# Mutating an antibody against a DUF306 domain protein

The target is a DUF306 domain-containing protein, possibly just one domain of it. Our binder, an antibody Fv, sits on a patch of loops and short stretches of strand.

Target sequence: MAGNPSLQTTYRQGTHQKVAFTGTAGTIANGFGAQTKTVRVIVTAAACVKIANSPTATTSDMYMAANLPEYFTVTPGQKVSAVQISAGGDLHVTEMDQ

Starting antibody: VH: QVQLVQSGAEVKKPGASVKVSCKAFGYTLGDYVYHWVRQAPGQGLEWVGWIIFKRGITNYAQKFQGRVTMTRDTSISTAYMELSRLRSDDTAVYYCARQEVGSNPDIIWGQGTMVTVSS VL: DIQMTQSPSSVSASVGDRVTIACRASESIRKNLNWYQQRPGKAPQLLIYAASKLASGVPSRFSGSGSGTDFTLTINSLQPEDFATYYCQQKLSDPGTFGGGTKLEIK

A model of the two together, with the target as the first chain:
Amino acid sequence: MAGNPSLQTTYRQGTHQKVAFTGTAGTIANGFGAQTKTVRVIVTAAACVKIANSPTATTSDMYMAANLPEYFTVTPGQKVSAVQISAGGDLHVTEMDQ
Amino acid sequence: QVQLVQSGAEVKKPGASVKVSCKAFGYTLGDYVYHWVRQAPGQGLEWVGWIIFKRGITNYAQKFQGRVTMTRDTSISTAYMELSRLRSDDTAVYYCARQEVGSNPDIIWGQGTMVTVSS
Amino acid sequence: DIQMTQSPSSVSASVGDRVTIACRASESIRKNLNWYQQRPGKAPQLLIYAASKLASGVPSRFSGSGSGTDFTLTINSLQPEDFATYYCQQKLSDPGTFGGGTKLEIK
Repeated sequence: MAGNPSLQTTYRQGTHQKVAFTGTAGTIANGFGAQTKTVRVIVTAAACVKIANSPTATTSDMYMAANLPEYFTVTPGQKVSAVQISAGGDLHVTEMDQ
Repeated sequence: QVQLVQSGAEVKKPGASVKVSCKAFGYTLGDYVYHWVRQAPGQGLEWVGWIIFKRGITNYAQKFQGRVTMTRDTSISTAYMELSRLRSDDTAVYYCARQEVGSNPDIIWGQGTMVTVSS
Repeated sequence: DIQMTQSPSSVSASVGDRVTIACRASESIRKNLNWYQQRPGKAPQLLIYAASKLASGVPSRFSGSGSGTDFTLTINSLQPEDFATYYCQQKLSDPGTFGGGTKLEIK
């Protein structure tokens, strides 16, 4: 990948959303804004996570460790969904502006 | 019916290690988390950690980080917990418990393995 | 870690009595609470999940209630097989911490 954007580019904190997840997937309420290309995602308990236009996470989706922030490229209007592995938690999603 | 059968009781000296096994009999197809929970004599339950059986991903309680290792052998449907640098306050019954990944309430427990740490 | 406090630590009751057991979380766990029954010399068994849902095969005399930080297990019309120790466990986050237990003894 040409240049790591997180090393070469500063991010401004944008809109933040939080949603609880259990064995029933939790999905953030609002899709990402028109200028958003990167999001920061963190879960407070280990979870499976899906990023899509109308996501509902299942246990087959991307594994995400607890309390370890990860950054993803996104397109406008996408949302993030999470479902528990063994314990419920909170999904935190922050839109990162450049 | 699914059963979890654990290895037999162990007596260890301080400073040694113990490895407890937990073998599943019956239905073993699926995506499972194996929890390890211990109970000192006359005391309550204490969560040690879990392992995702198919993926091998682990999560340990902070108290045990650096001393516990959880592994599995998918070919024989067996999960393992190894606790090193044993001390007398590690004396407990060690249970495995299997939960299907997700919110399924199907939790089954092994019979427990007594680990005694004494001089 | 989320601490779980159970009360009372023990209770004496007679067959036919109604018993309640309390569990308090150090912070909101919403409905992410399990109850377990442990008979002497046996492994724990799941009784209630999601604060109020009965596990398979659990008699209807057992019920759970609560949300947030305060939770209750109720046993209506105690039977001889109900004399055991009961534990709550939070399932909001790892580690899934347990309460200290409540021993239910026959009077």

Antibody residues carry H: or L: for the heavy or light chain, and target residues have no prefix. Numbering is sequential along each chain. Every structure and binding outcome here is computed rather than measured.

At the start, both chains converge on the target's I85–D90 segment, with further contacts at A46, T59 and Y63. Each round mutates the parent, the best design so far.

## Round 1: H:V33L and L:D94F

H:V33 rests against I85, and L:D94 hydrogen-bonds to S86. The pair is predicted to be affinity-reducing and is dropped. The variant cannot be placed reliably on the target, so contacts offer no explanation.

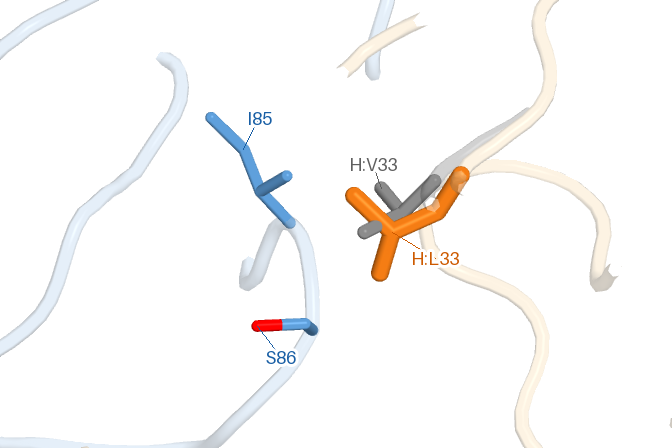
H:V33L beside I85 and S86, with the old side chain gray, the new one orange and target residues blue. Throughout, dashed lines are the polar contacts of just the one model drawn; the text counts only contacts that most of the models share.

## Round 2: L:N32L and L:S93T

L:N32 grazes T22 and G88, while L:S93 shares a backbone hydrogen bond with G88. This variant should bind more tightly than the parent, and it takes over.

L:L32 settles against G88, and L:K91 gains a hydrogen bond to S86, although L:T93 loses the backbone bond. Leucine may suit the flat surface a glycine exposes, but neither mutation is tested alone.

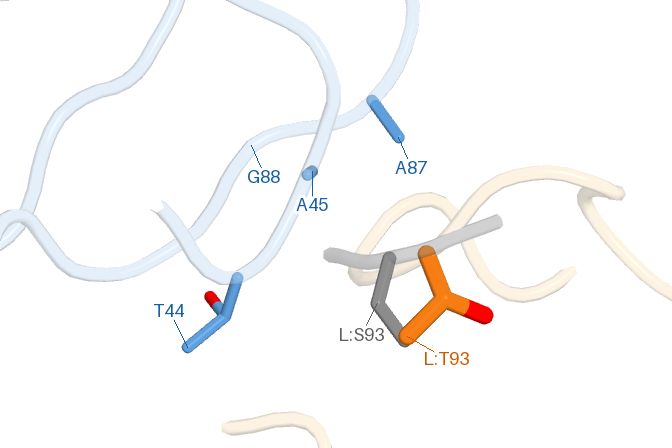
L:S93T near T44, A45, A87 and G88.

## Round 3: H:R55Q, H:S103Q and L:R30K

H:R55 bonds to the D61 backbone, H:S103 leans on G23, and L:R30 forms a salt bridge with D90. With these mutations the modelled complex weakens, so the parent stays.

Lysine keeps the salt bridge, and H:Q55 bonds to the T59 and D61 backbones. However, H:Q103 only brushes T24, and H:W50 stops packing against A46. Those losses may outweigh the new bonds.

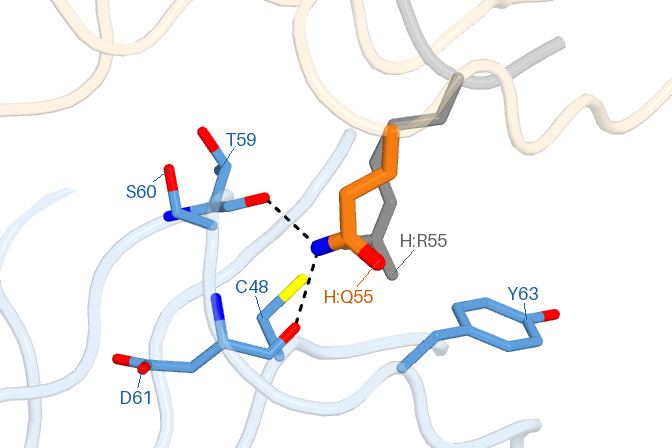
H:R55Q with T59, S60 and D61.

## Round 4: H:L29D, H:E100P and L:P95Q

None of the original residues touches the target steadily. Relative to the parent, the trio is predicted to strongly favor complex formation, and all three carry forward.

Only H:P100 reaches the target, grazing I85. Elsewhere, H:I52 gains packing against Y63, and L:D94 meets A45 and bonds to the A46 backbone, while L:K91 loses its recent S86 bond. Proline restricts backbone shape, so adding one and removing another may reposition the third binding loop of each chain.

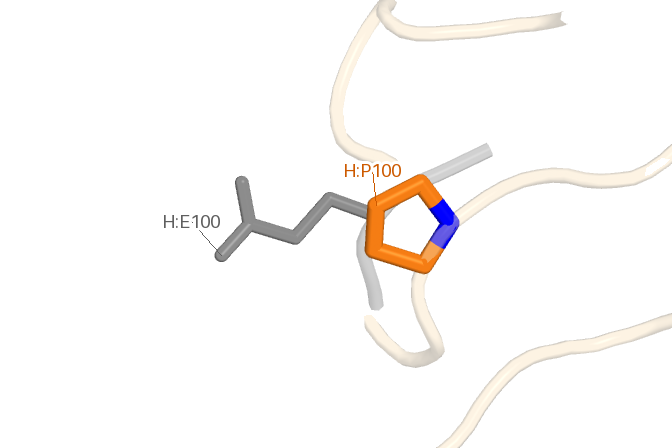
H:E100P, with no target residue close enough to draw.

## Round 5: H:R55N, H:S103D and L:L32F

H:R55 bonds to the T59 and D61 backbones, H:S103 skims G23 and Q84, and L:L32 covers G88. Versus the parent, this variant is expected to bind far worse and is discarded.

H:D103 packs against G23 and L:F32 adds T22, but H:N55 loses contact, and L:K91 trades its S86 backbone bond for one to the side chain. Asparagine is probably too short to span the gap arginine crosses.

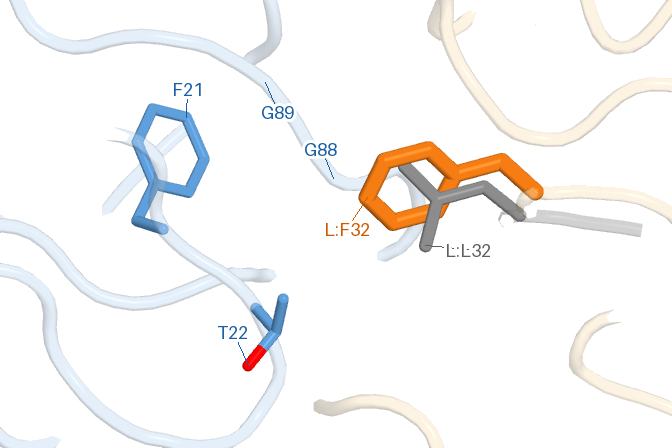
L:L32F near F21, T22, G88 and G89.

## Round 6: H:I52P, L:L32T and L:K91M

H:I52 lies against Y63 and I85, L:L32 covers G88, and L:K91 bonds to the S86 and G88 backbones. In the model, this set seems to hurt binding badly, so the parent stands.

H:P52 hardly reaches I85, and L:T32 disengages. L:M91 keeps the backbone bond to G88 but lacks lysine's amine for S86. Lost packing and bonding could both contribute.

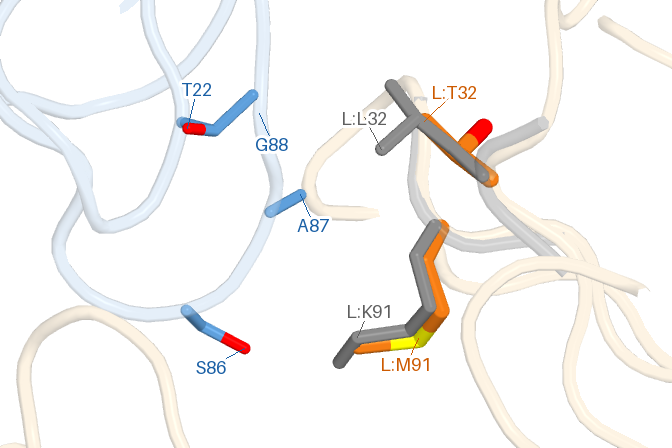
L:K91M and L:L32T with T22, S86, A87 and G88.

## Round 7: H:G30T, H:N104D and L:L92I

Neither heavy-chain residue has a lasting target contact, and L:L92 lightly touches A45 and A87–G89. The combination is computed to be affinity-enhancing and becomes the parent.

H:D104 hydrogen-bonds to Q84, and H:V33 gains packing against I85 and S86. Contacts at the other mutated positions are unchanged. A carboxylate is a good acceptor for glutamine's amide, making that bond a plausible, though unisolated, contributor.

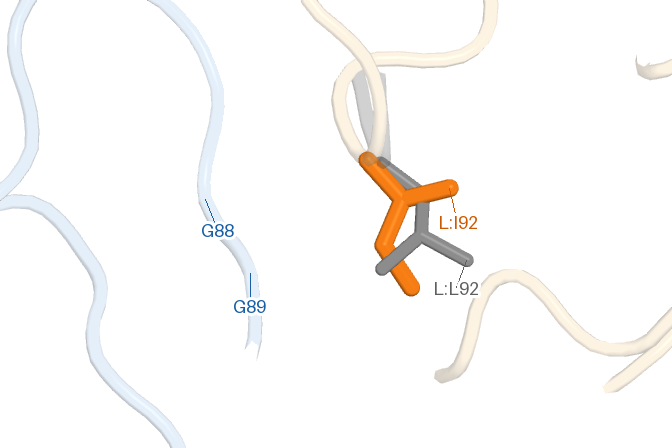
L:L92I beside G88 and G89.

## Round 8: H:G102Y and L:I92V

H:G102 bonds backbone to backbone with I85, while L:I92 skims A45 and A87–G89. The variant should bind much less tightly than the parent and is set aside.

Tyrosine keeps the bond and adds packing against G23, T59 and Q84. L:V92 remains peripheral, and H:V33 loses S86. The ring may strain a closely fitted loop despite its extra contacts.

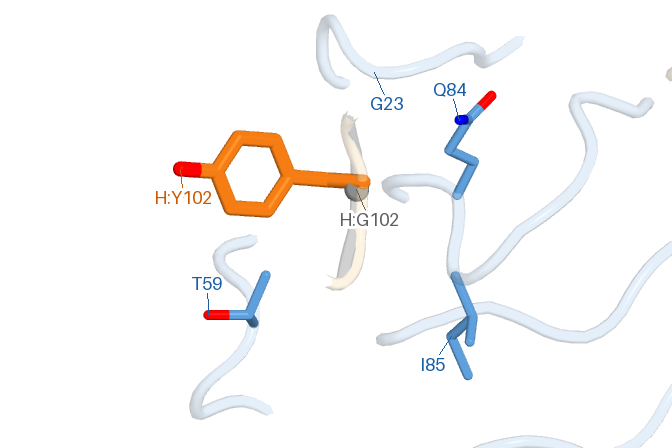
H:G102Y among G23, T59, Q84 and I85.

## Round 9: H:I52W and L:I92E

H:I52 contacts Y63 and I85, and L:I92 brushes A45 and A87–G89. Owing to these mutations, the predicted complex weakens, and neither is kept.

Tryptophan meets C48, T59 and I85 but leaves Y63, and the H:D104 bond to Q84 disappears. L:E92 sits near D90, where the negative charges probably repel.

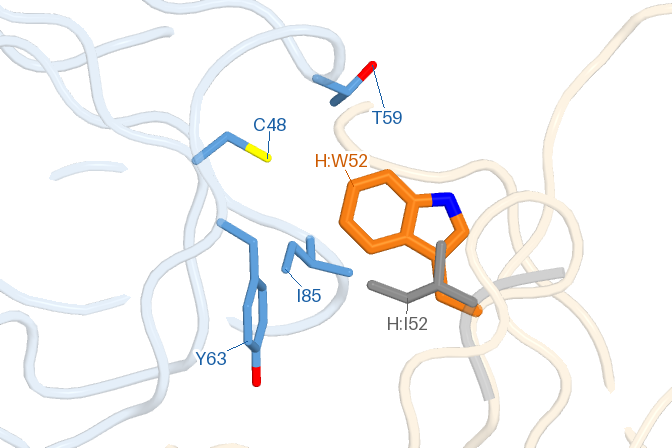
H:I52W with C48, T59, Y63 and I85.

## Round 10: H:Q99H, L:K91I and L:D94F

H:Q99 grazes S86, and L:K91 bonds to the S86 and G88 backbones. L:D94 nestles against A45 and A46, bonding to the latter's backbone. The prediction is that this set strongly disfavors complex formation, so the parent remains.

No dependable bound arrangement emerges. Removing hydrogen-bonding side chains from the light chain is a possible cause.

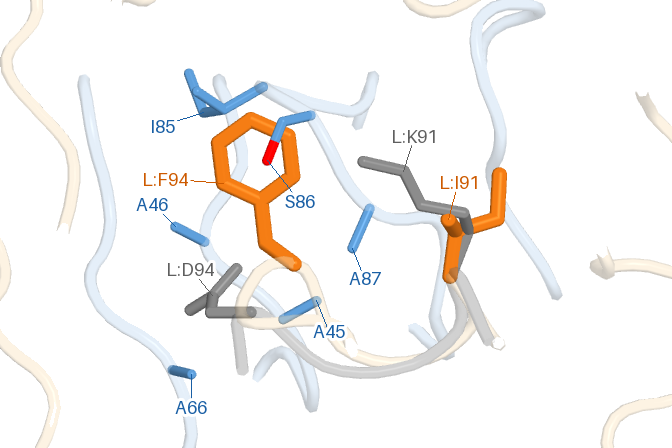
L:D94F and L:K91I laid onto the parent's pose, near A45, A46 and S86.

## Round 11: H:D104M, L:T93M and L:D94M

H:D104 bonds to Q84, L:T93 skims A87 and G88, and L:D94 holds A45 and A46. The variant is modelled to bind far worse than the parent and goes no further.

L:M93 gains a backbone bond to G88, but H:M104 merely brushes Q84 and L:M94 shifts to A66. Methionine apparently cannot replace either aspartate's polar grip.

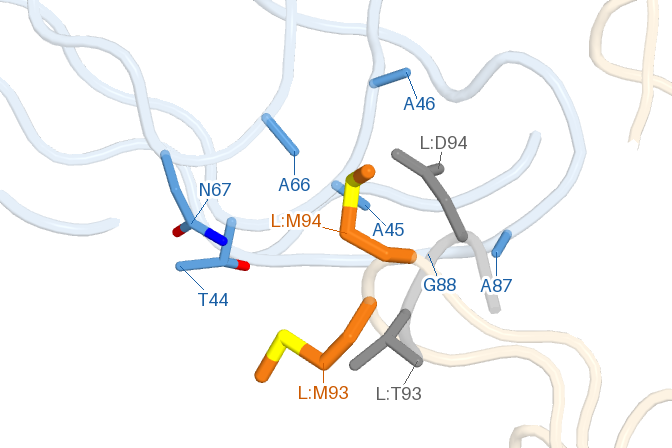
L:D94M and L:T93M near A45, A46, A66 and G88.

## Round 12: H:R55M, H:V101I and L:D94F

H:R55 bonds to the T59 and D61 backbones, H:V101 sits against T59 and I85, and L:D94 engages A45 and A46. Together the mutations seem to hurt predicted binding severely and are dropped.

H:I101 keeps its partners, but H:M55 disengages, L:F94 only grazes A66 and A87, and H:W50 loses its S86 bond. Hydrophobic side chains look like poor substitutes where the target offers backbone hydrogen bonds.

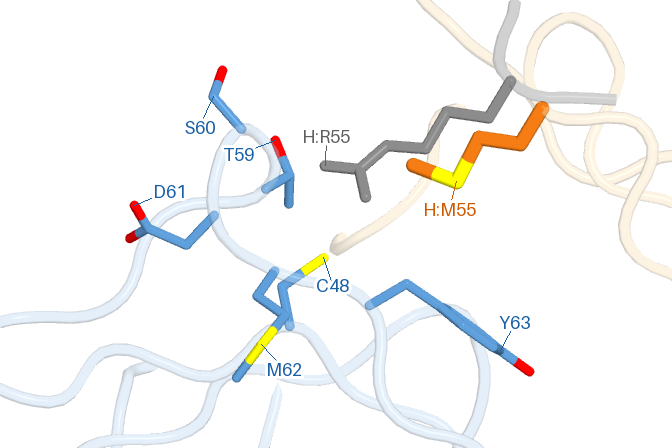
H:R55M near T59, S60 and D61.

## Round 13: H:V101H, H:S103L and H:D104S

H:V101 contacts T59 and I85, H:S103 brushes Q84, and H:D104 bonds to it. The computed verdict is affinity-reducing, leaving the parent in place.

Histidine and leucine preserve their positions' contacts, but H:S104 loses Q84, and H:V33 and H:I52 shed some packing. Serine may be too short to reach.

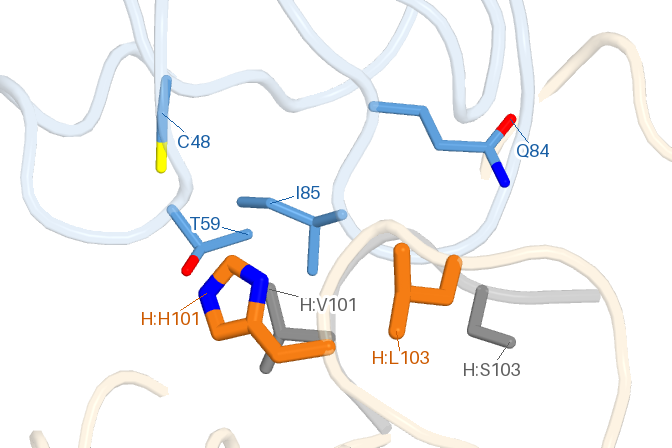
H:V101H and H:S103L with C48, T59, Q84 and I85.

## Round 14: H:I57V, H:G102D and L:L32D

H:I57 leans on Y63, H:G102 bonds to the I85 backbone, and L:L32 covers G88. This variant is expected to bind much less tightly, so the parent continues.

Valine retains Y63, and H:D102 keeps its bond while meeting T59. L:D32 makes only glancing contact. Both aspartates probably pay for shedding water without finding a positive partner.

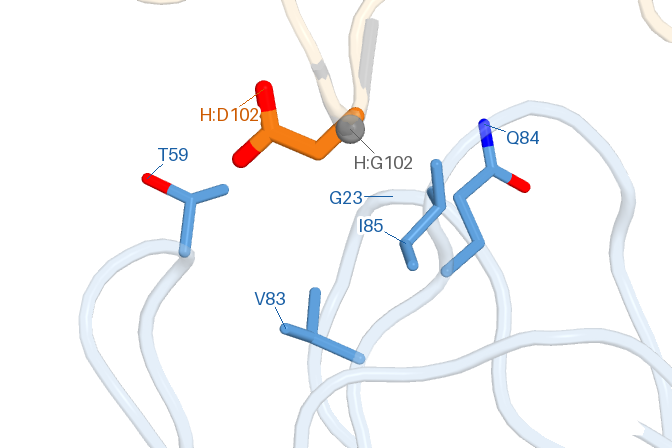
H:G102D near T59, Q84 and I85.

## Round 15: L:L32Q and L:D94L

L:L32 rests on G88, and L:D94 holds A45 and A46. With this pair the modelled complex weakens sharply, and both are discarded.

Glutamine only skims the surface, and L:L94 has no stable contact. Bonds from H:W50 to S86 and from L:R30 to G89 also vanish. Despite gains at Y63, the swap seems to put polarity where packing is needed, and the reverse.

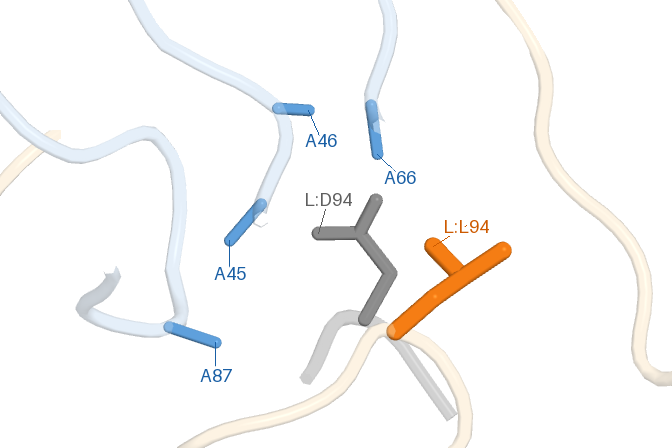
L:D94L near A45, A46, A66 and A87.

## Round 16: H:W50R and H:V101T

H:W50 lies against A46 and I85 and bonds to S86, while H:V101 contacts T59 and I85. Relative to the parent, the pair is predicted to disfavor complex formation and is not kept.

Threonine, shaped like valine, preserves the packing. H:R50 touches the target only faintly, suggesting that flexible arginine cannot replace tryptophan's broad ring and well-placed donor.

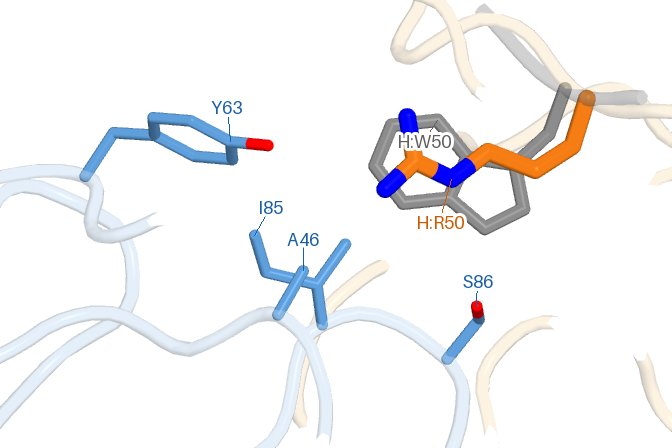
H:W50R with A46, Y63, I85 and S86.

## Round 17: H:I52S and H:G102S

H:I52 packs against Y63 and I85, and H:G102 bonds to the I85 backbone. The variant is computed to bind far worse, so the parent holds.

H:S52 loses contact. H:S102 keeps its bond and adds one to Q84, but H:D104 loses its own. The missing hydrophobic packing is a likely cost.

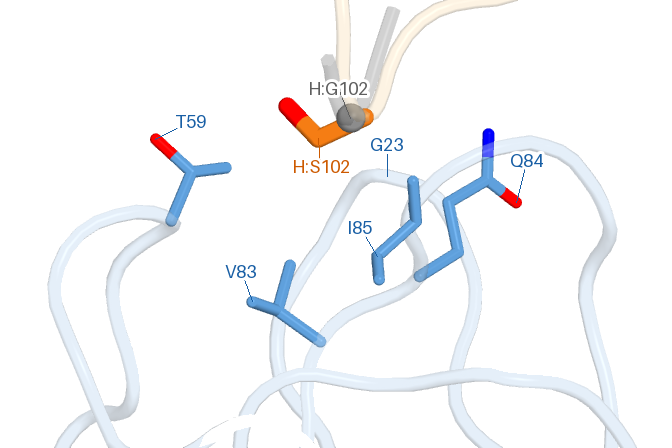
H:G102S beside V83, Q84 and I85.

## Round 18: H:V33I, H:I57V and H:G102H

H:V33 contacts I85 and S86, H:I57 meets Y63, and H:G102 bonds to I85. In the model, these mutations seem to hurt binding greatly, and none carries forward.

All three positions keep their partners, and histidine adds T59. Yet H:W50 and H:D104 lose their hydrogen bonds, so the added bulk may nudge neighbors out of alignment.

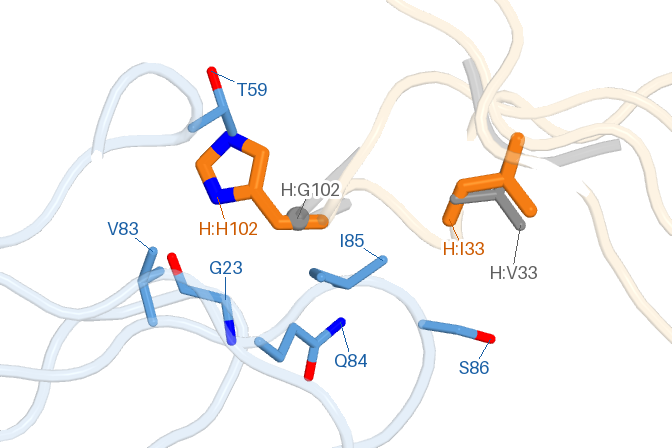
H:G102H and H:V33I with T59, Q84, I85 and S86.

## The final design

The best design comes from round 7 and is predicted to bind far better than the start, with a confidently modelled interface. It carries H:L29D, H:G30T, H:E100P, H:N104D, L:N32L, L:L92I, L:S93T and L:P95Q.

Final sequence: VH: QVQLVQSGAEVKKPGASVKVSCKAFGYTDTDYVYHWVRQAPGQGLEWVGWIIFKRGITNYAQKFQGRVTMTRDTSISTAYMELSRLRSDDTAVYYCARQPVGSDPDIIWGQGTMVTVSS VL: DIQMTQSPSSVSASVGDRVTIACRASESIRKLLNWYQQRPGKAPQLLIYAASKLASGVPSRFSGSGSGTDFTLTINSLQPEDFATYYCQQKITDQGTFGGGTKLEIK

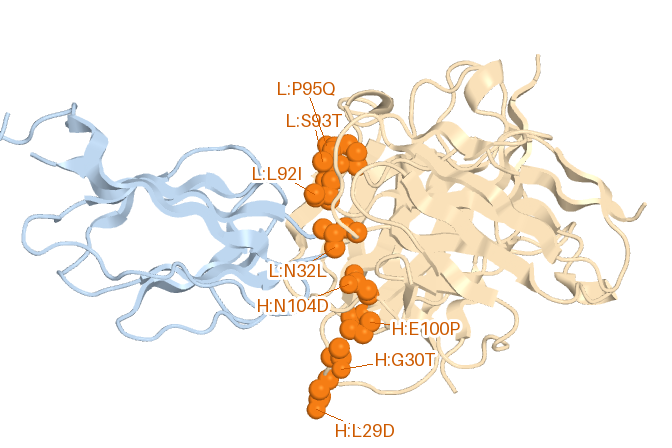
The final complex, with the target pale blue, the antibody pale orange and side chains that differ from the start as orange spheres.

## What this target wants

Mutations always come in groups here, so single-position preferences are inferences. The predictions favor compact hydrophobic side chains around I85 and Y63 (H:V33, H:I52, H:I57 and H:V101), the H:W50 ring beside A46 and S86, and leucine at L:32 over G88.

Around that core, they favor polar side chains that reach the target's backbone: H:R55 to T59 and D61, L:K91 to S86, and L:D94 to A46. H:D104 supplies an acceptor for Q84, and L:R30 a positive charge for D90. Loop positions with little direct contact also appear worth exploring.

The predictions argue against hydrophobic replacements at L:94, negative charge near D90, and replacing H:I52 or L:L32. They also favor keeping glycine at H:102, since every variant with a side chain there is predicted to bind far worse, even though that side chain adds contacts.